Designing a nanobody against a molybdopterin synthase sulfur carrier subunit

A tyrosine on one of the target's helices meets all three binding loops of our starting nanobody. The target is the molybdopterin synthase sulfur carrier subunit from an unclassified Chloroflexota bacterium. Every structure and binding effect here is inferred by computation, and none has been observed.

Target sequence: MWELEGVDVGYFSKLWVNQAMKKVISIEFFGMQRAVTKTDSIYMPIAENMRVNDALEYVKNQYPKLPLDKGMVLITVNQEMASLDTMLKANDSVLFLPFISGG

Starting nanobody: QVQLQESGGGLVQPGGSLRLSCAASGSIPRPDEMGWYRQDPGKGRELVALIDFLNKTEYAGSVKGRFTISRDNAKNTVYLEMSSLKPEDTAVYYCNAEKLISPDDVKEFWGQGTQVTVSS

Predicted complex (target, then binder):
Amino acid sequence: MWELEGVDVGYFSKLWVNQAMKKVISIEFFGMQRAVTKTDSIYMPIAENMRVNDALEYVKNQYPKLPLDKGMVLITVNQEMASLDTMLKANDSVLFLPFISGG
Amino acid sequence: QVQLQESGGGLVQPGGSLRLSCAASGSIPRPDEMGWYRQDPGKGRELVALIDFLNKTEYAGSVKGRFTISRDNAKNTVYLEMSSLKPEDTAVYYCNAEKLISPDDVKEFWGQGTQVTVSS
Repeated sequence: MWELEGVDVGYFSKLWVNQAMKKVISIEFFGMQRAVTKTDSIYMPIAENMRVNDALEYVKNQYPKLPLDKGMVLITVNQEMASLDTMLKANDSVLFLPFISGG
Repeated sequence: QVQLQESGGGLVQPGGSLRLSCAASGSIPRPDEMGWYRQDPGKGRELVALIDFLNKTEYAGSVKGRFTISRDNAKNTVYLEMSSLKPEDTAVYYCNAEKLISPDDVKEFWGQGTQVTVSS
């Protein structure tokens, strides 16, 4: 450890340990959602027994201004229709699609 | 610019209690994990307590049962309730926050530290 002066000590060991890929899911944003979030997608760390509802709550916590009413969105996981109870696994892609109502 | 602001440190007698607070400020999305580390002079930082976005907690063995970590997501703040303090708990306590950006990119943030001294 001979370069302590030129390195932020708090970052070195943690970054080295974290070189293994995190198990995550992606959450994609559509249309106006991207204006609120300012990104096309985010990642959520995943643990055992997580469901789509956990991803919804994660997004609502990250972006409180994002209008995500449970009864007003369609849900897909890996481009297939899903529900709030659908189980998630690593590398799943989740999308919350807004309903478009006709007149 | 991300900033972590610690407070609540000080001098207490053995057996006493303190509550540390750490607030995340700036344009931070909610961190995925927050925690407390402590450091004696000339030594590396050791983990004290962690809390993740599911409110799952983890403690160092030396503080389990005496310290409690908690989180207020509305205020983006983490707390450490310390009780039954011992002289061995004397250290600078640092707040840490971690945010997943992508599967192989995790941003890490540290506070400036707050001194806790347990002495007669």

Residues are numbered sequentially along each chain, without an antibody numbering scheme. That tyrosine, Tyr58, forms hydrogen bonds with the binder's Asp32 in CDR1 and Lys99 in CDR3. Phe53 in CDR2 rests against it and the target's Met44, Pro45 and Met50. CDR3 also covers target Val24 and Tyr43, while its Glu98 and Glu108 form salt bridges with target Lys14. Each variant is built on and compared with the working design, the best so far.

1. What happens with F53R+E98D, in CDR2 and CDR3? The modelled interaction gets weaker. Arg53 keeps target Tyr58 but gives up Met44, Pro45 and Met50, a nonpolar patch that probably suits a phenyl ring better than a charge. The shorter Asp98 lies against target Leu15, and as the binder shifts, both salt bridges to target Lys14 disappear.

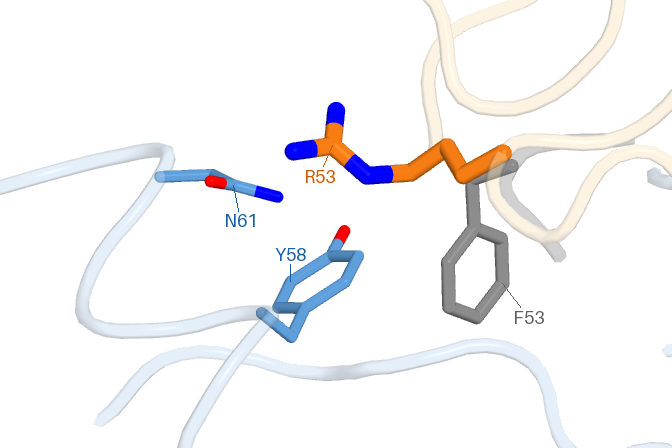
F53R near target Tyr58 and Asn61, with the old binder overlaid on the new pose, the old side chain gray, the new one orange and target residues blue. Dashes in these pictures mark polar contacts in a single prediction; only those that persist from model to model count as bonds in the text.

2. How does CDR3 take K99R+L100P? The pair is predicted to be deleterious. Arg99 only grazes target Tyr58 and Gln62, where lysine makes hydrogen bonds. Pro100 retains target Val24 and Pro45 but loses leucine's reach to Lys22, Tyr43 and Met44. Either loss could matter, as could proline's constraint on the backbone.

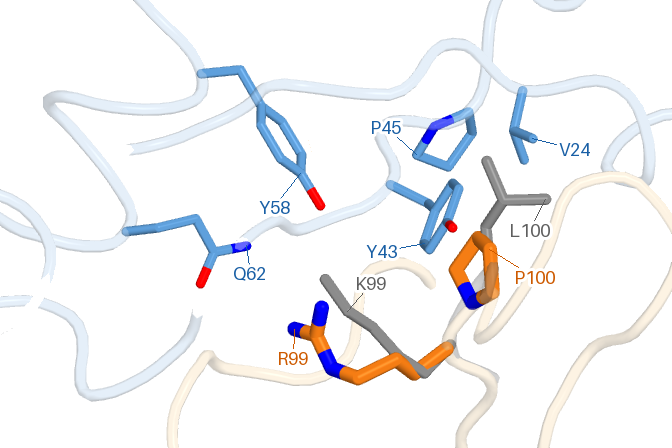
K99R+L100P near target Val24, Pro45, Tyr58 and Gln62, with the old binder overlaid on the new pose.

3. What about one swap in each loop, D32K+F53Y+F109W? By the model, this variant is far less likely to bind. It cannot be placed reliably, so no new contacts explain the result. Reversing Asp32's charge or adding a hydroxyl to Phe53 may disturb the fit around target Tyr58; the binder's Phe109 has no steady contact to lose.

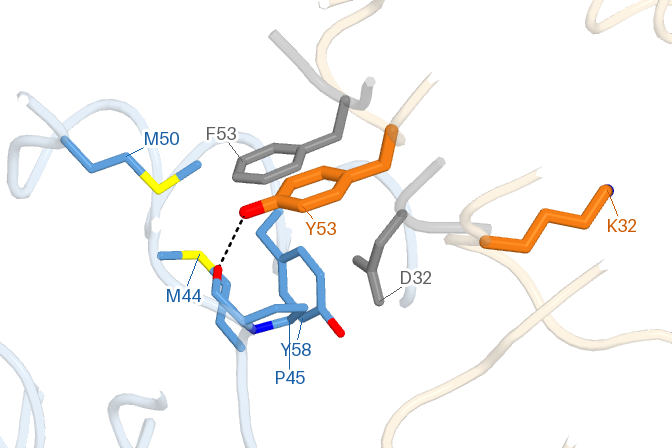
D32K+F53Y with target Met44, Pro45, Met50 and Tyr58.

4. Where does R30V+L100V, putting valine into CDR1 and CDR3, take us? The modelled interaction gets stronger, and this becomes the working design. Val30 keeps the backbone hydrogen bond to target Gln62 but leaves Asn61, while Val100 keeps only target Lys22 and Pro45. The binder shifts, bringing its framework Arg45 onto target Trp2 and breaking both salt bridges to Lys14. With so much lost, the contacts do not readily explain the gain.

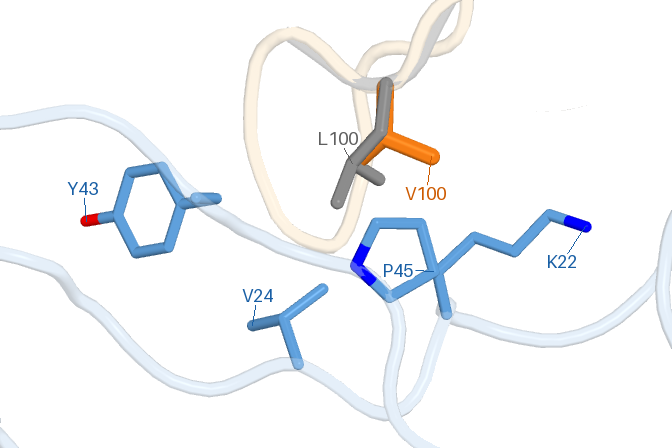
L100V near target Lys22, Val24, Tyr43 and Pro45, with the old binder overlaid on the new pose.

5. What do larger CDR3 side chains, K99R+V100Y, do? They are predicted to be strongly deleterious. Arg99 holds the hydrogen bond to target Gln62 but drops the one to Tyr58, and Tyr100 trades target Lys22 for Val24. The binder's Asp32 also stops packing against Tyr58, suggesting that the added bulk loosens the fit around that ring.

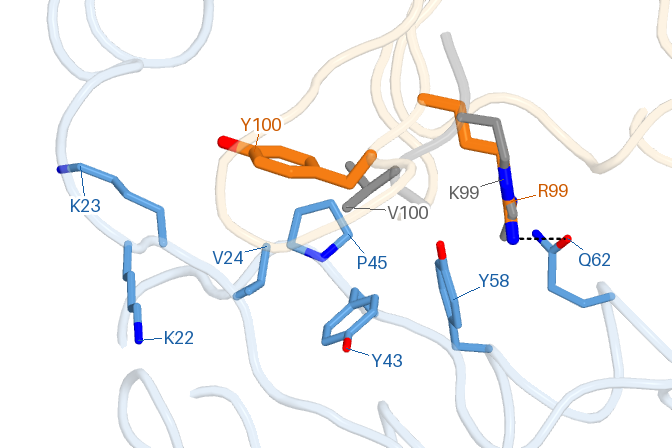
K99R+V100Y with target Lys22, Val24, Pro45, Tyr58 and Gln62.

6. And if leucine returns alongside a polar CDR1 residue, in V30N+V100L? The modelled interaction becomes much weaker. Asn30 bonds to the backbone of target Asn61, replacing the link to Gln62. Leu100 regains target Val24, Tyr43 and Met44 but leaves Lys22, and the binder's Lys99 loses its bond to Tyr58. The wider nonpolar contact may not repay those losses.

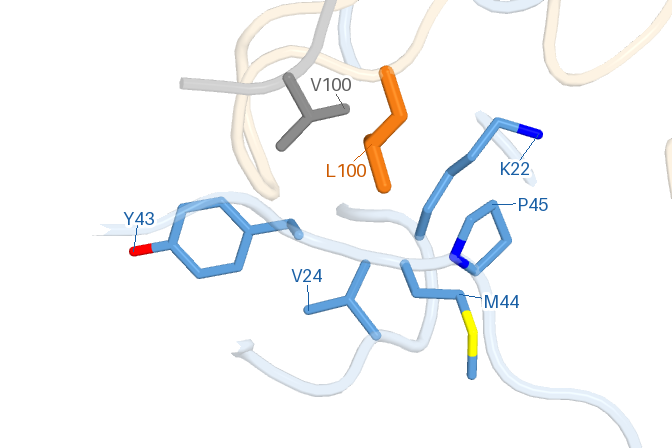
V100L with target Lys22, Val24, Tyr43, Met44 and Pro45.

7. How does P29N+F53L+P103Y, spread across the loops, fare? Binding is far less likely, by the model. Asn29 gains contact with target Gln62, but Leu53 retains only Tyr58 from the phenylalanine's patch. Tyr103 loses proline's packing against target Val24 and Tyr43 and its backbone bond with Lys22. Proline's rigidity may be what holds CDR3 in shape for that bond.

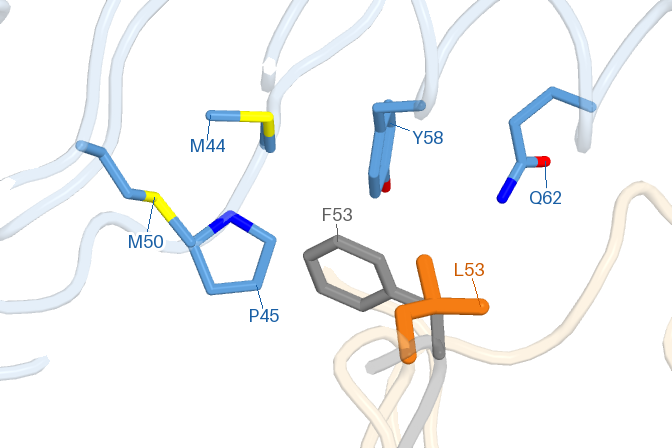
F53L with target Met44, Pro45, Met50 and Tyr58.

8. What follows from V30K+F53V+L54E, in CDR1 and CDR2? A much weaker modelled interaction results. Lys30 adds packing against target Asn61 and Gln62, but the small Val53 scarcely reaches even Tyr58. Glu54 still lies on target Met50, as leucine does, yet brings a negative charge near the target's Asp54. Repulsion and lost packing are both plausible causes.

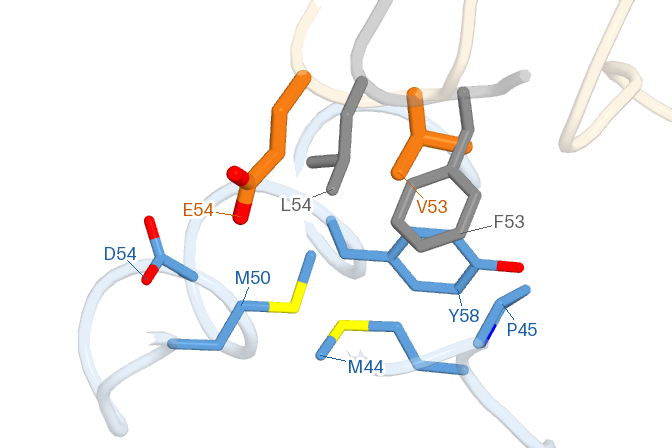
F53V+L54E with target Met44, Pro45, Met50, Asp54 and Tyr58.

9. What would you expect from V30M+D32N, within CDR1? The predicted effect is strongly deleterious. Met30 lies against target Asn61 and Gln62 but lacks valine's backbone bond. Asn32 keeps target Pro45 and the hydrogen bond to Tyr58, though it no longer packs against that tyrosine. Aspartate's charge may matter, but the paired swaps cannot establish that.

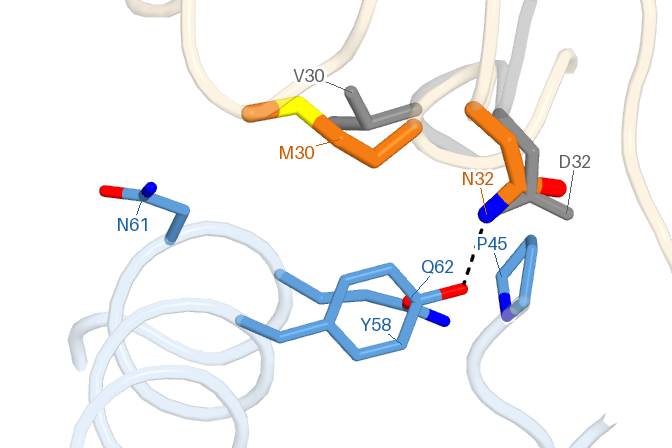
V30M+D32N with target Pro45, Tyr58, Asn61 and Gln62.

10. Farther along CDR3, what does S102D+V106M do? It makes binding less likely, by the model. Asp102 rests on target Tyr43 just as serine does, whereas Met106 loses valine's contact with Lys22. The binder moves and its Lys99 lets go of target Gln62, so some of the cost may arise away from the swaps.

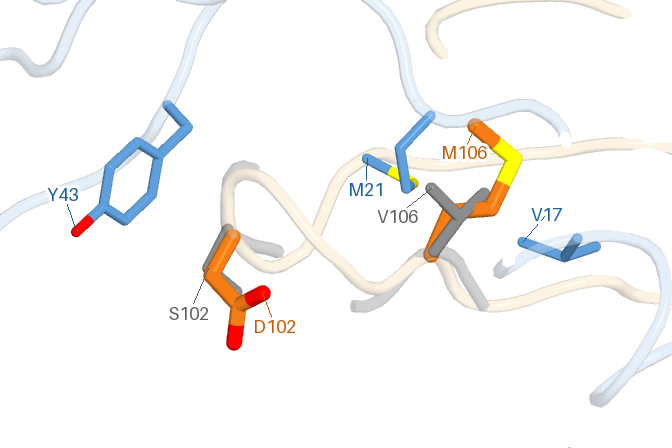
S102D+V106M near target Val17, Met21 and Tyr43, with the old binder overlaid on the new pose.

11. What if acids in CDR1 and CDR3 turn nonpolar, in D32L+E98A+D104I? The model finds binding far less likely. It offers no dependable placement, so we can reason only from the old contacts. The new side chains cannot supply Asp32's hydrogen bond to target Tyr58 or Glu98's to Asn18, while Asp104, merely brushing target Met21, has little to lose.

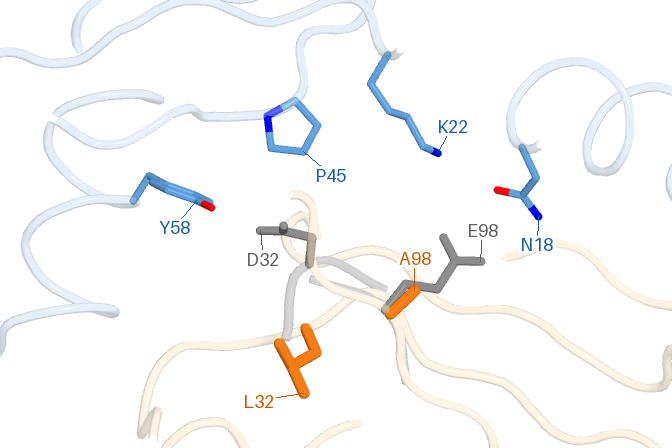
D32L+E98A near target Asn18, Lys22, Pro45 and Tyr58, with the variant overlaid on the earlier design's pose.

12. How about E33D+D52N+K56S, in CDR1 and CDR2? The combination is predicted to be beneficial and is carried forward as the working design. Glu33's salt bridge to target Lys14 gives way to one from Asp33 to Lys22, plus a hydrogen bond to Tyr11. Asp33 and Asn52 both settle against target Tyr11 and Phe12, where Asp52 has no steady contact; a neutral amide may sit more comfortably beside these rings. Position 56 stays marginal. The binder also shifts so that its framework Tyr37 bonds to target Lys14 and its Glu58 meets Phe12. No single swap can take the credit.

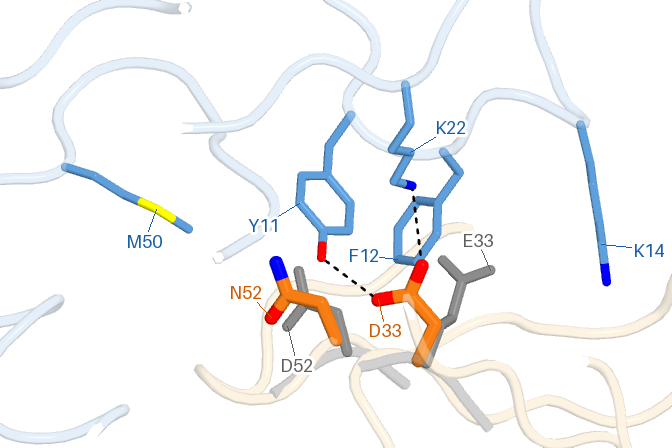
E33D+D52N with target Tyr11, Phe12, Lys14 and Lys22.

13. What comes of F53S+N96G+D104N, in CDR2 and CDR3? The modelled interaction weakens sharply. Ser53 keeps only target Tyr58, abandoning the same nonpolar patch as arginine, leucine and valine do. Gly96 loses asparagine's hydrogen bond to target Lys14, and Asn104 makes no steady contact. New packing against target Phe12, Leu15 and Trp16 apparently cannot compensate.

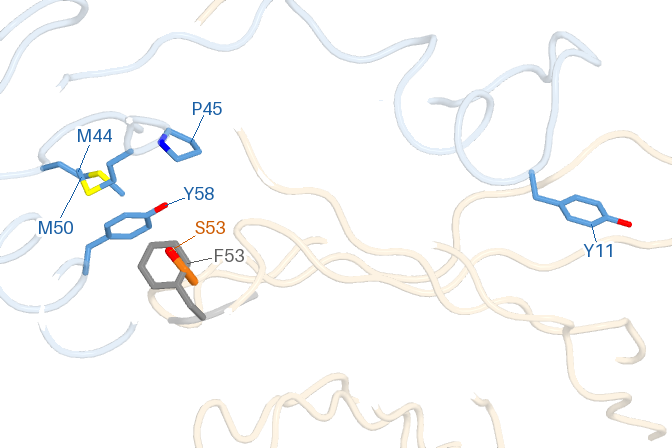
F53S with target Met44, Pro45, Met50 and Tyr58.

14. How do CDR1 and CDR3 respond to V30W+V100A+P103R? These swaps are predicted to be highly deleterious. Trp30 spreads over target Tyr58, Asn61 and Gln62, and Arg103 finds hydrogen bonds to target Ser26 and Asn91. However, their backbone bonds to Gln62 and Lys22 vanish, and Ala100 falls short of target Pro45. Flexible side chains may be poor substitutes for backbone anchors.

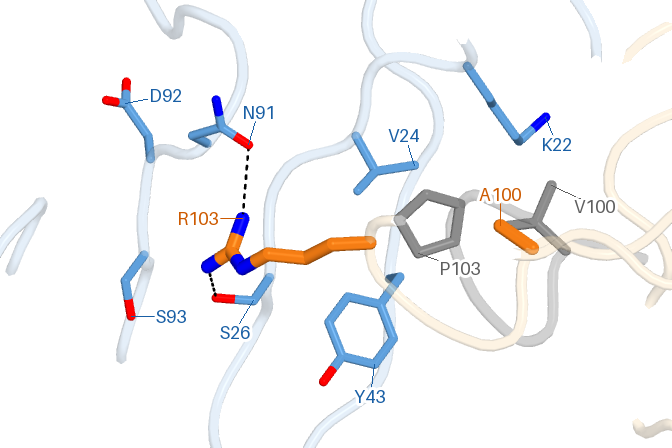
V100A+P103R with target Lys22, Val24, Ser26, Tyr43 and Asn91.

15. What if D33E+N52D+V100L restores a starting residue in each loop? The variant is much less likely to bind, by the model. Leu100 again adds target Val24, Tyr43 and Met44, but Glu33 only skims Phe12 and Asp52 has no steady partner. Losing the network around target Tyr11, Phe12 and Lys22 probably contributes.

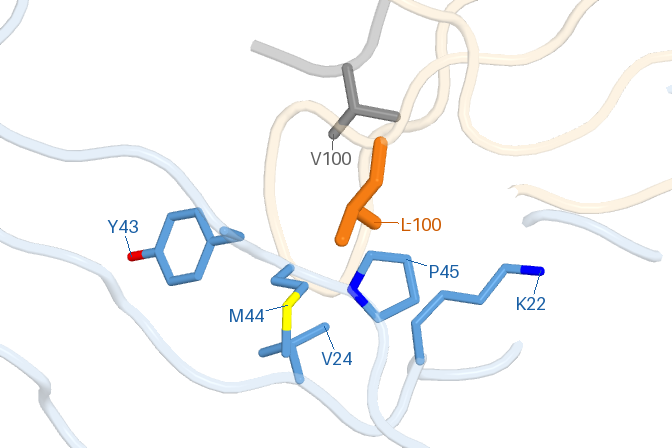
V100L among target Lys22, Val24, Tyr43, Met44 and Pro45.

16. What do added rings in CDR2, I51F+L54F, bring? The modelled interaction gets far weaker. Phe51 lacks even isoleucine's faint contact with target Phe12. Phe54 keeps target Met50 and exchanges Asp54 for Pro45 and Ile46. Meanwhile the binder's Asp33 comes off target Tyr11 and Phe12, suggesting that making room for the rings displaces another part of the interface.

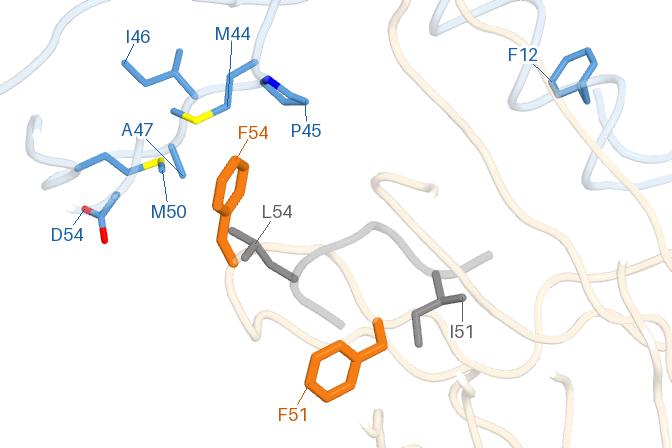
I51F+L54F with target Phe12, Pro45, Ile46, Met50 and Asp54.

17. Which way does D33I+D104P, in CDR1 and CDR3, go? It is predicted to be deleterious. Ile33 finds target Val17, but a hydrocarbon side chain cannot reproduce aspartate's hydrogen bond to Tyr11 or salt bridge to Lys22. Pro104 loses only a glancing contact with target Met21, although it may also reshape the loop.

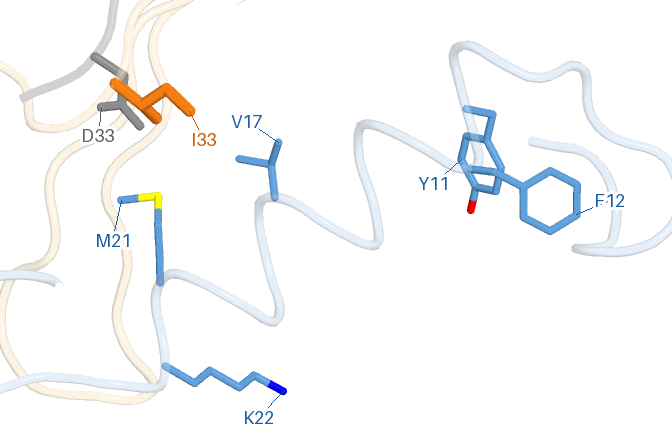
D33I with target Tyr11, Phe12, Val17 and Lys22.

18. What happens when V30N+D33E+V100L combines familiar swaps? By the model, binding becomes far less likely. Asn30 keeps the backbone bond to target Gln62 and adds one to Asn61, while Leu100 covers more surface but leaves target Lys22. Glu33 loses aspartate's contacts, and the binder's Asn52 leaves target Tyr11. Since the charge at 33 is unchanged, side-chain length may be what matters there.

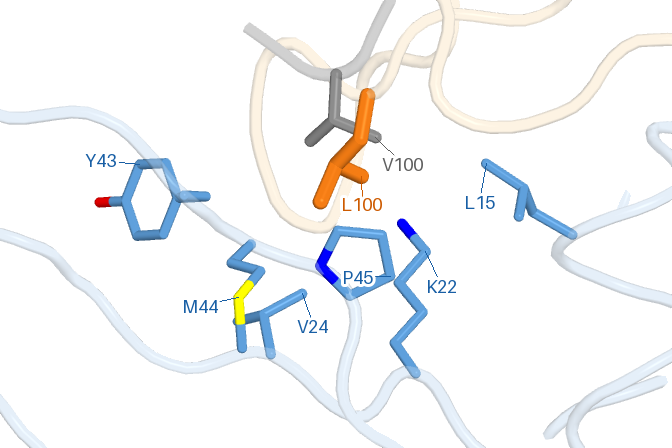
V100L beside target Lys22, Val24, Tyr43, Met44 and Pro45.

The best design overall is variant 12, which carries R30V+E33D+D52N+K56S+L100V. It is predicted to bind far better than the starting nanobody, with moderate confidence in the modelled interface.

Final sequence: QVQLQESGGGLVQPGGSLRLSCAASGSIPVPDDMGWYRQDPGKGRELVALINFLNSTEYAGSVKGRFTISRDNAKNTVYLEMSSLKPEDTAVYYCNAEKVISPDDVKEFWGQGTQVTVSS

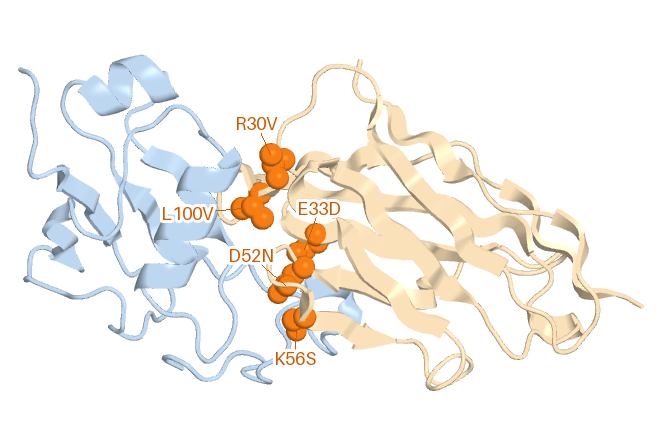
The whole final complex, with the target pale blue, the binder pale orange and side chains that differ from the start as orange spheres.

So what does this target want? Around its Tyr58, the predictions favor hydrogen bonds from the binder's Asp32 and Lys99, with Phe53 covering the adjoining Met44, Pro45 and Met50 and Leu54 alongside. At target Tyr11, Phe12 and Lys22, they favor a short acid at binder position 33 together with a neutral amide at 52. Target Lys14 takes polar and acidic partners: the binder's Tyr37, Asn96, Glu98 and Glu108. Compact valines are favored at binder positions 30 and 100, and proline at 103, with the backbone bonds to target Gln62 and Lys22 intact.

The predictions argue against replacing the binder's Phe53, lengthening its Asp33, putting arginine at 99, crowding CDR2 with more rings or placing an acid beside target Asp54. Because every variant combines swaps, these preferences are inferred from patterns. Across them, the model favors keeping the whole arrangement seated over enlarging the contact of any one side chain.